# Shaping a minibinder for an archaeal Roadblock/LC7 protein

The target is a Roadblock/LC7 domain-containing protein from a Candidatus Bathyarchaeota archaeon. Its site is a largely hydrophobic helical surface with charged edges, beside a loop and some strand residues.

Target sequence: MVLNKDEIEKRAKEIFNLNEKIRFVAFIIENKLVFYSMREGVKSYSPNNVDIEIGELRALIVTGIFEKLKEYFGEIEHFLTKFKKVNLFIIPFSKGILTMTTEPDYSIENLTKIKEVLNKI

Starting binder, 66 residues with two helices facing the site: MSKRERAKALIRELRGIARKAYEIWLARLAAELESGEMSREKYERRVRHGKEYYAAVERGFEALLQ

This is the structural model for those sequences.
Amino acid sequence: MVLNKDEIEKRAKEIFNLNEKIRFVAFIIENKLVFYSMREGVKSYSPNNVDIEIGELRALIVTGIFEKLKEYFGEIEHFLTKFKKVNLFIIPFSKGILTMTTEPDYSIENLTKIKEVLNKI
Amino acid sequence: MSKRERAKALIRELRGIARKAYEIWLARLAAELESGEMSREKYERRVRHGKEYYAAVERGFEALLQ
């Protein structure tokens, strides 16, 4: 089906405007990487953007592995891996998956507004 | 079934889920190449990096099944 990439890009811009510590966003819709962007002036720590190149696969594996637990624990709100240089989030939502990286001091309480933006999609 | 056998059965099921996600991802990359949405250079690079990533995932499952 045709994806509205202009809307996805608009929502990504809203996400970046929520907090200057957000480094990167990527949207995976129907198992396809439909959009990604680094914040202006921010560079991936990985050589040749390898973390971006495999981010879709990583998100699919992580969410798939934990899918079975939803029947016991309810809906998955997010995954967080904290590295010394960056926080990596995988956030399921109704239309797909948002992956996001932030500065390491980004507070998890900020995810409420991220989810409000995701609800507009 | 013993606790060990039950744990290994679950690990194999999880490995199957990860393998399916990898296969779906590869199929989407191939479709994007065929439709022209992705250049061959980008396709080959993503396949190479994905293969390396997935090999590490597989090594983890194999260690758990020892």
């Amino acid at each position: 089906m045709v994806l509205n990439k202009d809307e996805i890009e608009k929502r990504a811009k809203e996400i970046f405007n929520l907090n200057e510590k957000i480094r990167f966003v990527a949207f995976i819709i129907e198992n396809k990487l439909v959009f990604y962007s680094m914040r202006e002036g921010v560079k991936s720590y990985s050589p040749n953007n390898v973390d971006i190149e495999i981010g879709e696969l990583r998100a699919l594996i992580v969410t798939g592995i934990f899918e079975k637990l939803k029947e016991y624990f309810g809906e998955i709100e997010h995954f967080l891996t904290k590295f010394k240089k960056v926080n990596l989030f995988i956030i399921p939502f109704s239309k797909g998956i948002l992956t996001m990286t932030t500065e390491p001091d980004y507070s998890i309480e900020n995810l409420t507004k991220i989810k409000e933006v995701l609800n507009k999609i | 079934m013993s606790k060990r056998e039950r744990a290994k059965a679950l690990i194999r099921e999880l490995r199957g889920i990860a393998r399916k996600a990898y296969e779906i991802w590869l199929a989407r990359l191939a479709a994007e190449l065929e439709s022209g949405e992705m250049s061959r250079e980008k396709y080959e690079r993503r396949v190479r990096h994905g293969k390396e990533y997935y090999a590490a995932v597989e090594r983890g499952f194999e260690a758990l099944l020892q």

Nothing is measured in a lab: structures are predicted, and each effect is judged by a computed interface score. Every substitution is made in the binder and builds on the current lead, initially the starting sequence.

## The target's helical face

Problem 1. Binder W25 packs against target E56 and L57 and hydrogen-bonds to E56. Binder R46 touches target E53 and salt-bridges E56. What do W25Y and R46E do?

Solution. The pair is predicted to be deleterious, and no reliable pose emerges. The target's two glutamates may repel E46, though the tyrosine could also contribute.

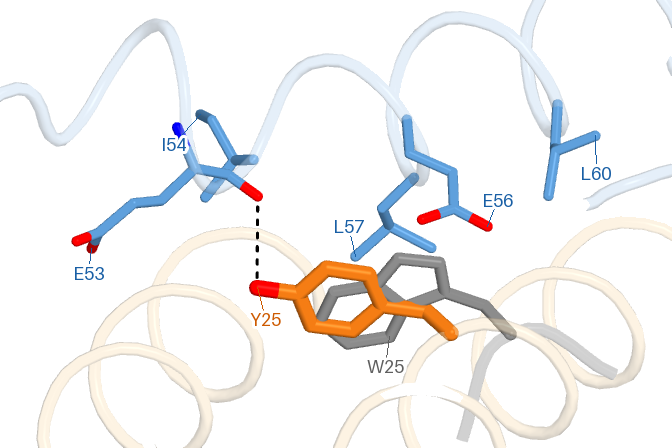
W25Y near target E56 and L57, with the old side chain gray, the new one orange and target residues blue. Only one of the repeated predictions is pictured each time, with dashes for its possible hydrogen bonds; the text counts only contacts that most of the models share.

Problem 2. Binder E13 salt-bridges target K68, while binder F61 grazes target I65. How do E13R and F61L fare?

Solution. They are predicted to be neutral and are not kept. R13 puts like charge beside target K68, and L61 has no steady contact, suggesting that neither original contact is essential.

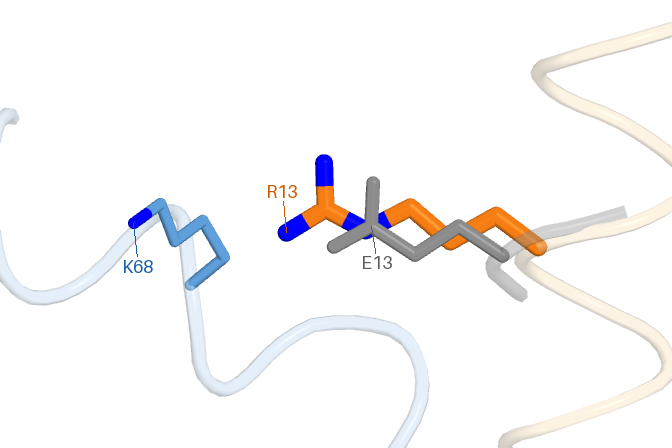
E13R beside target K68.

Problem 3. Binder A21 rests on target L60 and I61, and R46 pairs with target E56. What follows from A21R with R46Y?

Solution. Predicted affinity holds level, so the current lead stays. R21 keeps the packing and hydrogen-bonds to the target's L60 backbone, while Y46 touches target E53 but loses the salt bridge. Gain and loss may cancel.

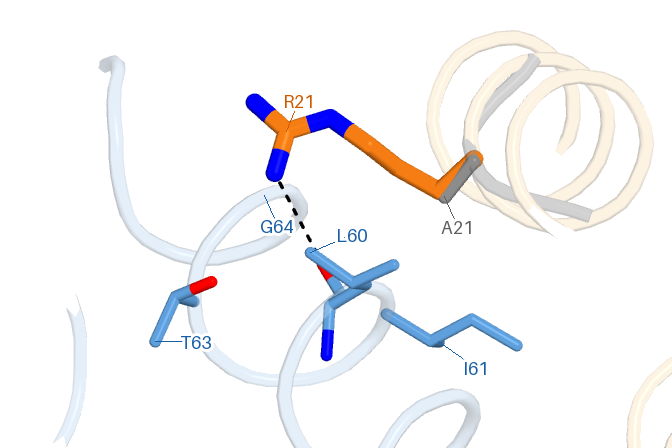
A21R beside target L60 and I61.

Problem 4. What if those same residues become lysines, through A21K and R46K?

Solution. The modelled interaction gets stronger, making this the current lead. K21 packs on target L60 and I61, probably through its hydrocarbon stem. K46 keeps the bridge to target E56 and adds a hydrogen bond to the E53 backbone. Either could explain the gain.

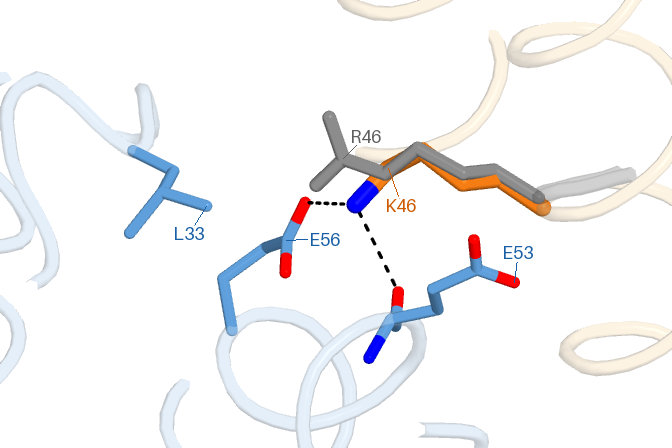
R46K near target E53 and E56.

## Around target L57 and the N31 loop

Problem 5. Binder L14 brushes target I65, and binder Y53 lies across target I54, L57 and R58. What is the effect of L14Y and Y53N?

Solution. The design is predicted to bind worse, with an uncertain pose. Asparagine probably cannot cover the ring's greasy footprint, and Y14 may be too bulky.

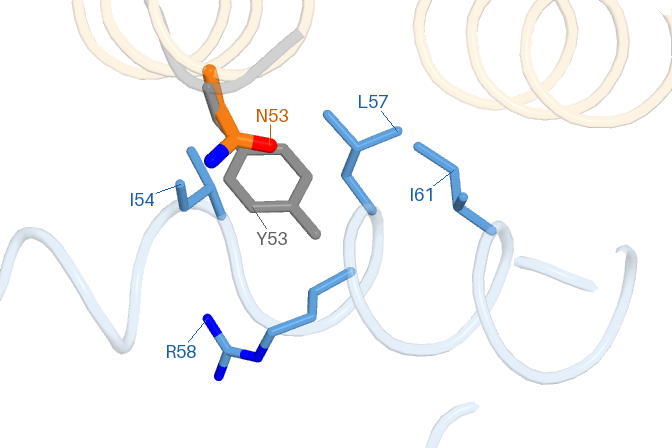
Y53N by target I54, L57 and R58.

Problem 6. Binder R28 skims target N31 and K32, R45 salt-bridges target E53, and Y53 covers target I54, L57 and R58. How do R28L, R45E and Y53T compare?

Solution. The trio is inferior by the score and has no dependable pose. Lost aromatic packing and an acid facing target E53 are both plausible causes.

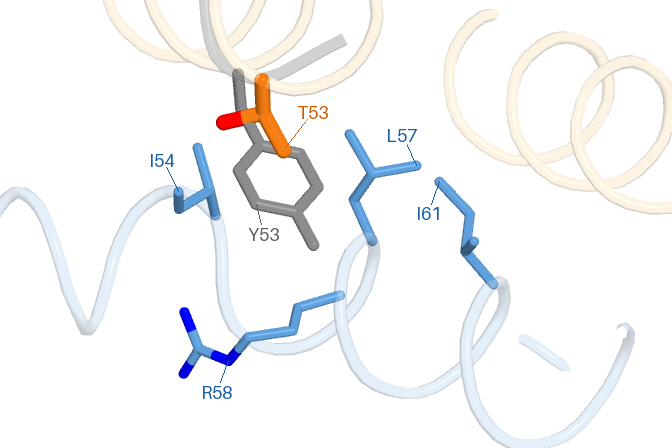
Y53T by target I54, L57 and R58.

Problem 7. Binder A18 lightly contacts target I61 and I65, while W25 sits on target E56 and L57. What happens with A18M and W25I?

Solution. Predicted affinity falls sharply, and the binder cannot be placed with confidence. Methionine may crowd the interface, or branched isoleucine may substitute poorly for a flat ring.

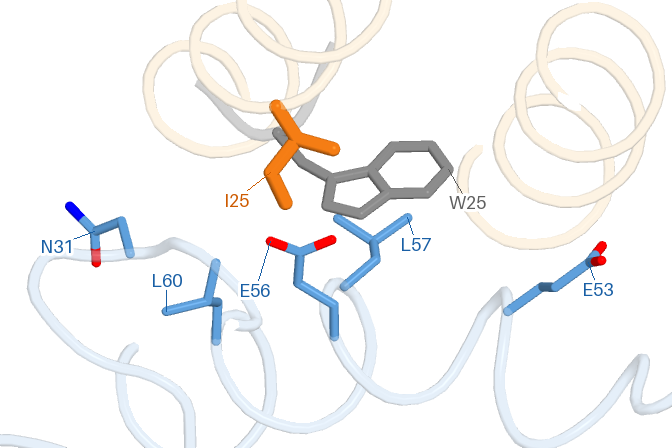
W25I near target E56 and L57.

Problem 8. Binder I17 packs against target G64, and R28 just reaches target N31 and K32. What do I17L and R28D bring?

Solution. The modelled interaction gets weaker, leaving the pose unresolved. Leucine may fit the glycine surface poorly, or aspartate may be costly to bury.

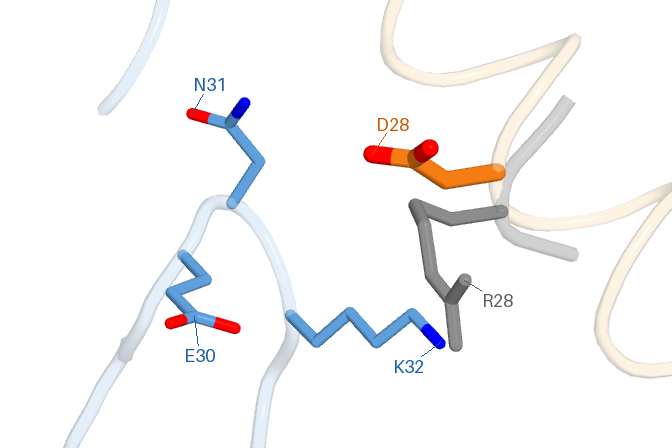
R28D near target N31 and K32.

Problem 9. Binder I17 meets target G64, W25 meets E56 and L57, and R28 grazes N31 and K32. What about I17V, W25F and R28V together?

Solution. This design is predicted to bind far better and becomes the current lead. V17 and F25 preserve their predecessors' packing, and V28 settles against target N31 and K32. Smaller hydrophobic side chains may seat the helix better, though none can be credited alone. The hydrogen bond to target E56 and binder E13's bridge to K68 both disappear, so they seem dispensable.

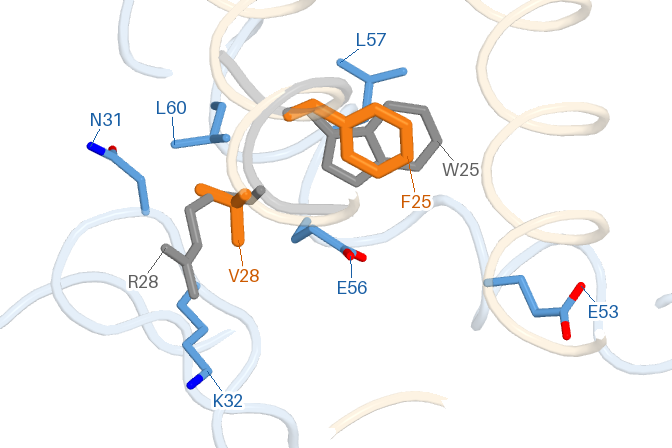
W25F and R28V with target N31, K32, E56 and L57.

## The charges at target E53, E56 and K32

Problem 10. Binder L14 and K42 graze target I65 and Y36 respectively, while K46 bonds to target E53 and E56. How do L14M, K42A and K46Y perform?

Solution. They are predicted to be strongly deleterious. M14 packs on target I65, A42 loses contact, and Y46 merely packs on target E53. Losing K46's polar bonds may matter, although design 3 tolerated Y46 in another setting.

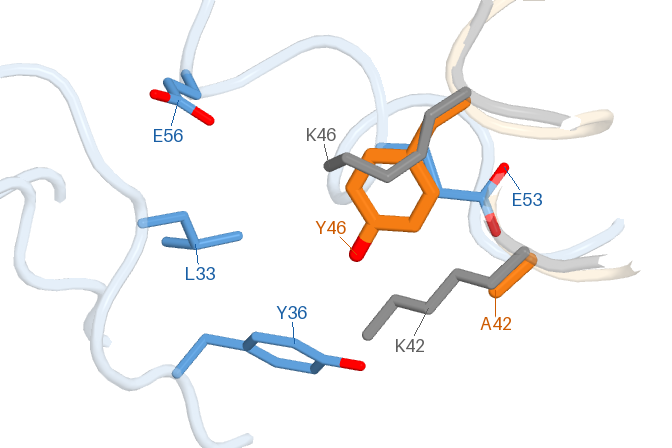
K46Y and K42A near target Y36, E53 and E56.

Problem 11. Binder I24 touches target N31, R45 pairs with E53, and K46 pairs with E56. What results from I24K, R45N and K46R?

Solution. Predicted affinity falls steeply. K24 still touches target N31, but N45 disengages and R46 bridges target E53 instead of E56. Leaving one of those acids unpaired is a likely cost.

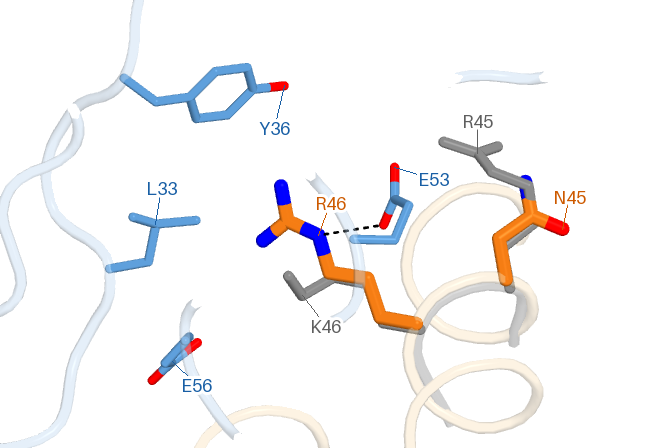
K46R and R45N near target E53 and E56.

Problem 12. The binder's loop residue E37 salt-bridges target K32, and R45 does likewise with E53. What do E37R and R45A change?

Solution. The design is far inferior by the score. R37 brings positive charge near target K32, and A45 scarcely reaches E53. Binder E32 and K42 form replacement bridges, which apparently do not compensate.

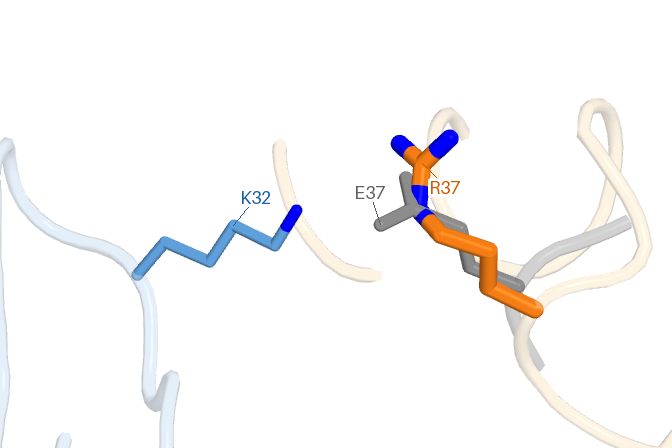
E37R beside target K32.

## Along the binder's first helix

Problem 13. Binder L14 only brushes target I65, and A63 has no steady target contact. Where do L14A and A63K lead?

Solution. The pair is predicted to be beneficial and becomes the current lead. A14 now packs on target I65, perhaps because a methyl group allows a closer approach. K63 stays clear of the target, so contacts cannot explain any part it plays.

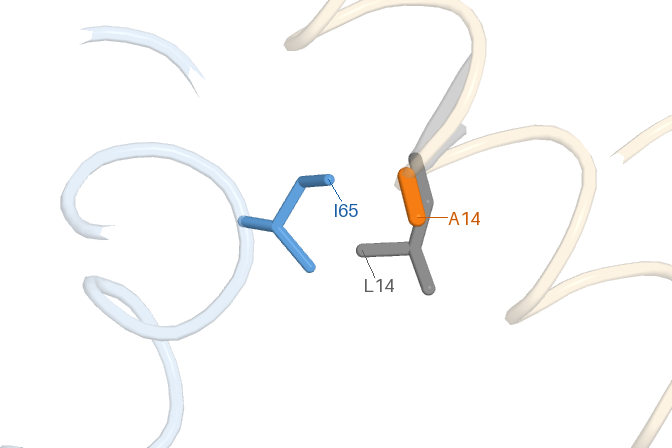
L14A beside target I65.

Problem 14. Binder F25 covers target E56 and L57, and R45 packs and pairs with E53. How do F25L and R45K fare?

Solution. The modelled interaction gets much weaker. L25 keeps the same neighbours, but K45 forms no salt bridge. Binder K46 picks up a bridge to target E53, while binder H49 loses its hydrogen bond there. The ring's breadth, arginine's reach, or both may be missed.

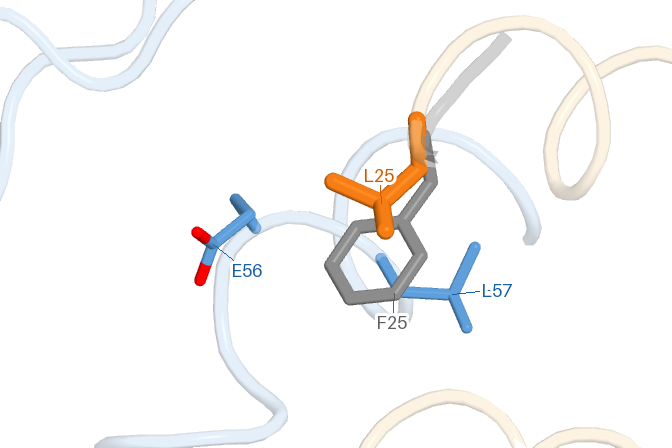
F25L against target E56 and L57.

Problem 15. Binder K21 lies on target L60 and I61, and K42 skims target Y36. What do K21M and K42G do?

Solution. The design is predicted to bind far worse, with no trustworthy pose. Glycine may destabilize helix 2, and methionine's role is unclear.

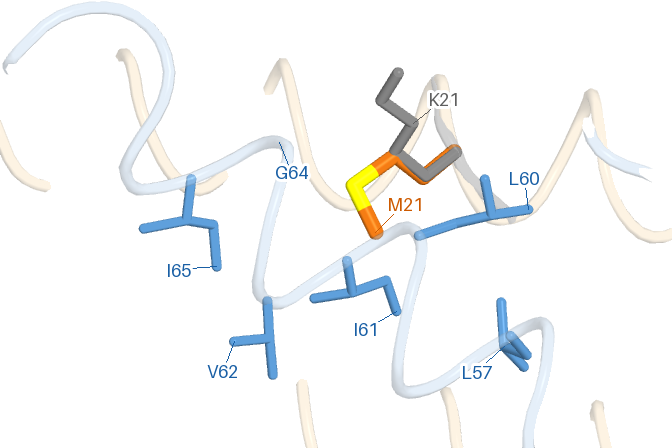
K21M near target L60 and I61, with the variant laid onto the earlier design's pose.

Problem 16. Binder V17 packs on target G64 and I65, and V28 on K32. What follows from V17I and V28N?

Solution. Predicted affinity falls a long way. I17 retains only target G64, while N28 keeps K32 and hydrogen-bonds to the target's N31 backbone. Binder R45 also stops packing on target E53. Snug hydrophobic fit may outweigh the new bond.

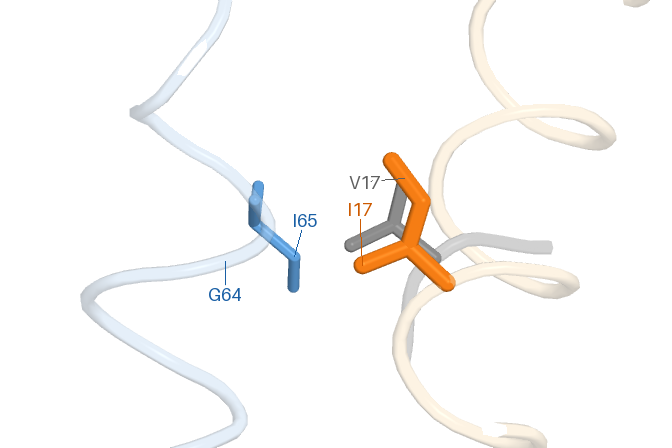
V17I beside target G64 and I65.

Problem 17. Binder A18 contacts target I61, I24 contacts N31, and R45 bridges E53. What is the effect of A18V, I24L and R45E?

Solution. The combination is predicted to be highly deleterious. V18 adds packing on target I65 and L24 keeps N31, but E45 faces the like-charged target E53. Repulsion is the likeliest cause, despite a new bridge to that acid from binder K42.

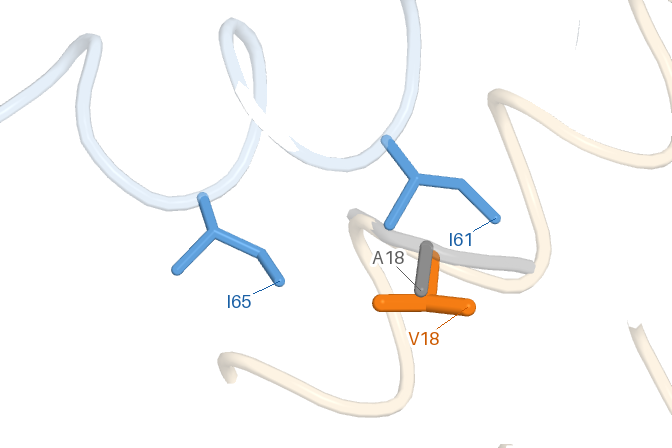
A18V beside target I61 and I65.

## What this target wants

Design 13 is the best overall and is predicted to bind far better than the start, with a confident interface. It carries L14A, I17V, A21K, W25F, R28V, R46K and A63K.

Final sequence: MSKRERAKALIREARGVARKKYEIFLAVLAAELESGEMSREKYERKVRHGKEYYAAVERGFEKLLQ

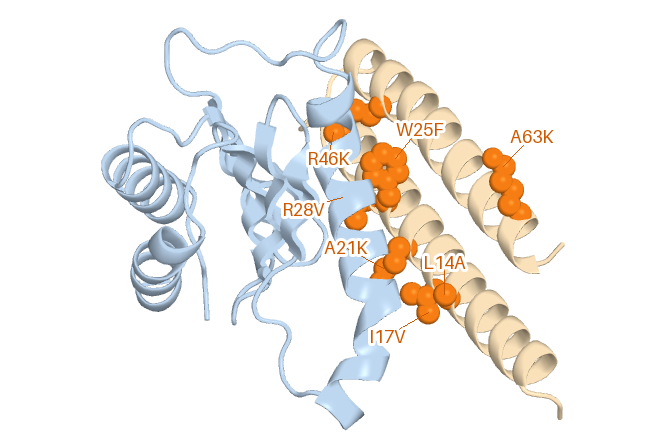
The final complex, with the target pale blue, the binder pale orange and side chains that differ from the start as orange spheres.

Because substitutions always came in groups, preferences at single positions are inferences. On helix 1, the predictions favor compact A14, V17 and A18 against target I61, G64 and I65, and K21's long stem across target L60 and I61. They also favor hydrophobic I24 and V28 by target N31 and K32. Around target L57 they favor rings: binder F25, Y53 and the unvaried Y22.

At the edges, they favor binder R45 and K46 facing target E53 and E56, supported by binder H49, and acidic E37 facing target K32. A salt bridge to target K68 appears optional.

The predictions argue against replacing R45, putting like charges near target E53, E56 or K32, giving up the rings at binder positions 25 and 53, or adding bulk at 14, 17 and 18.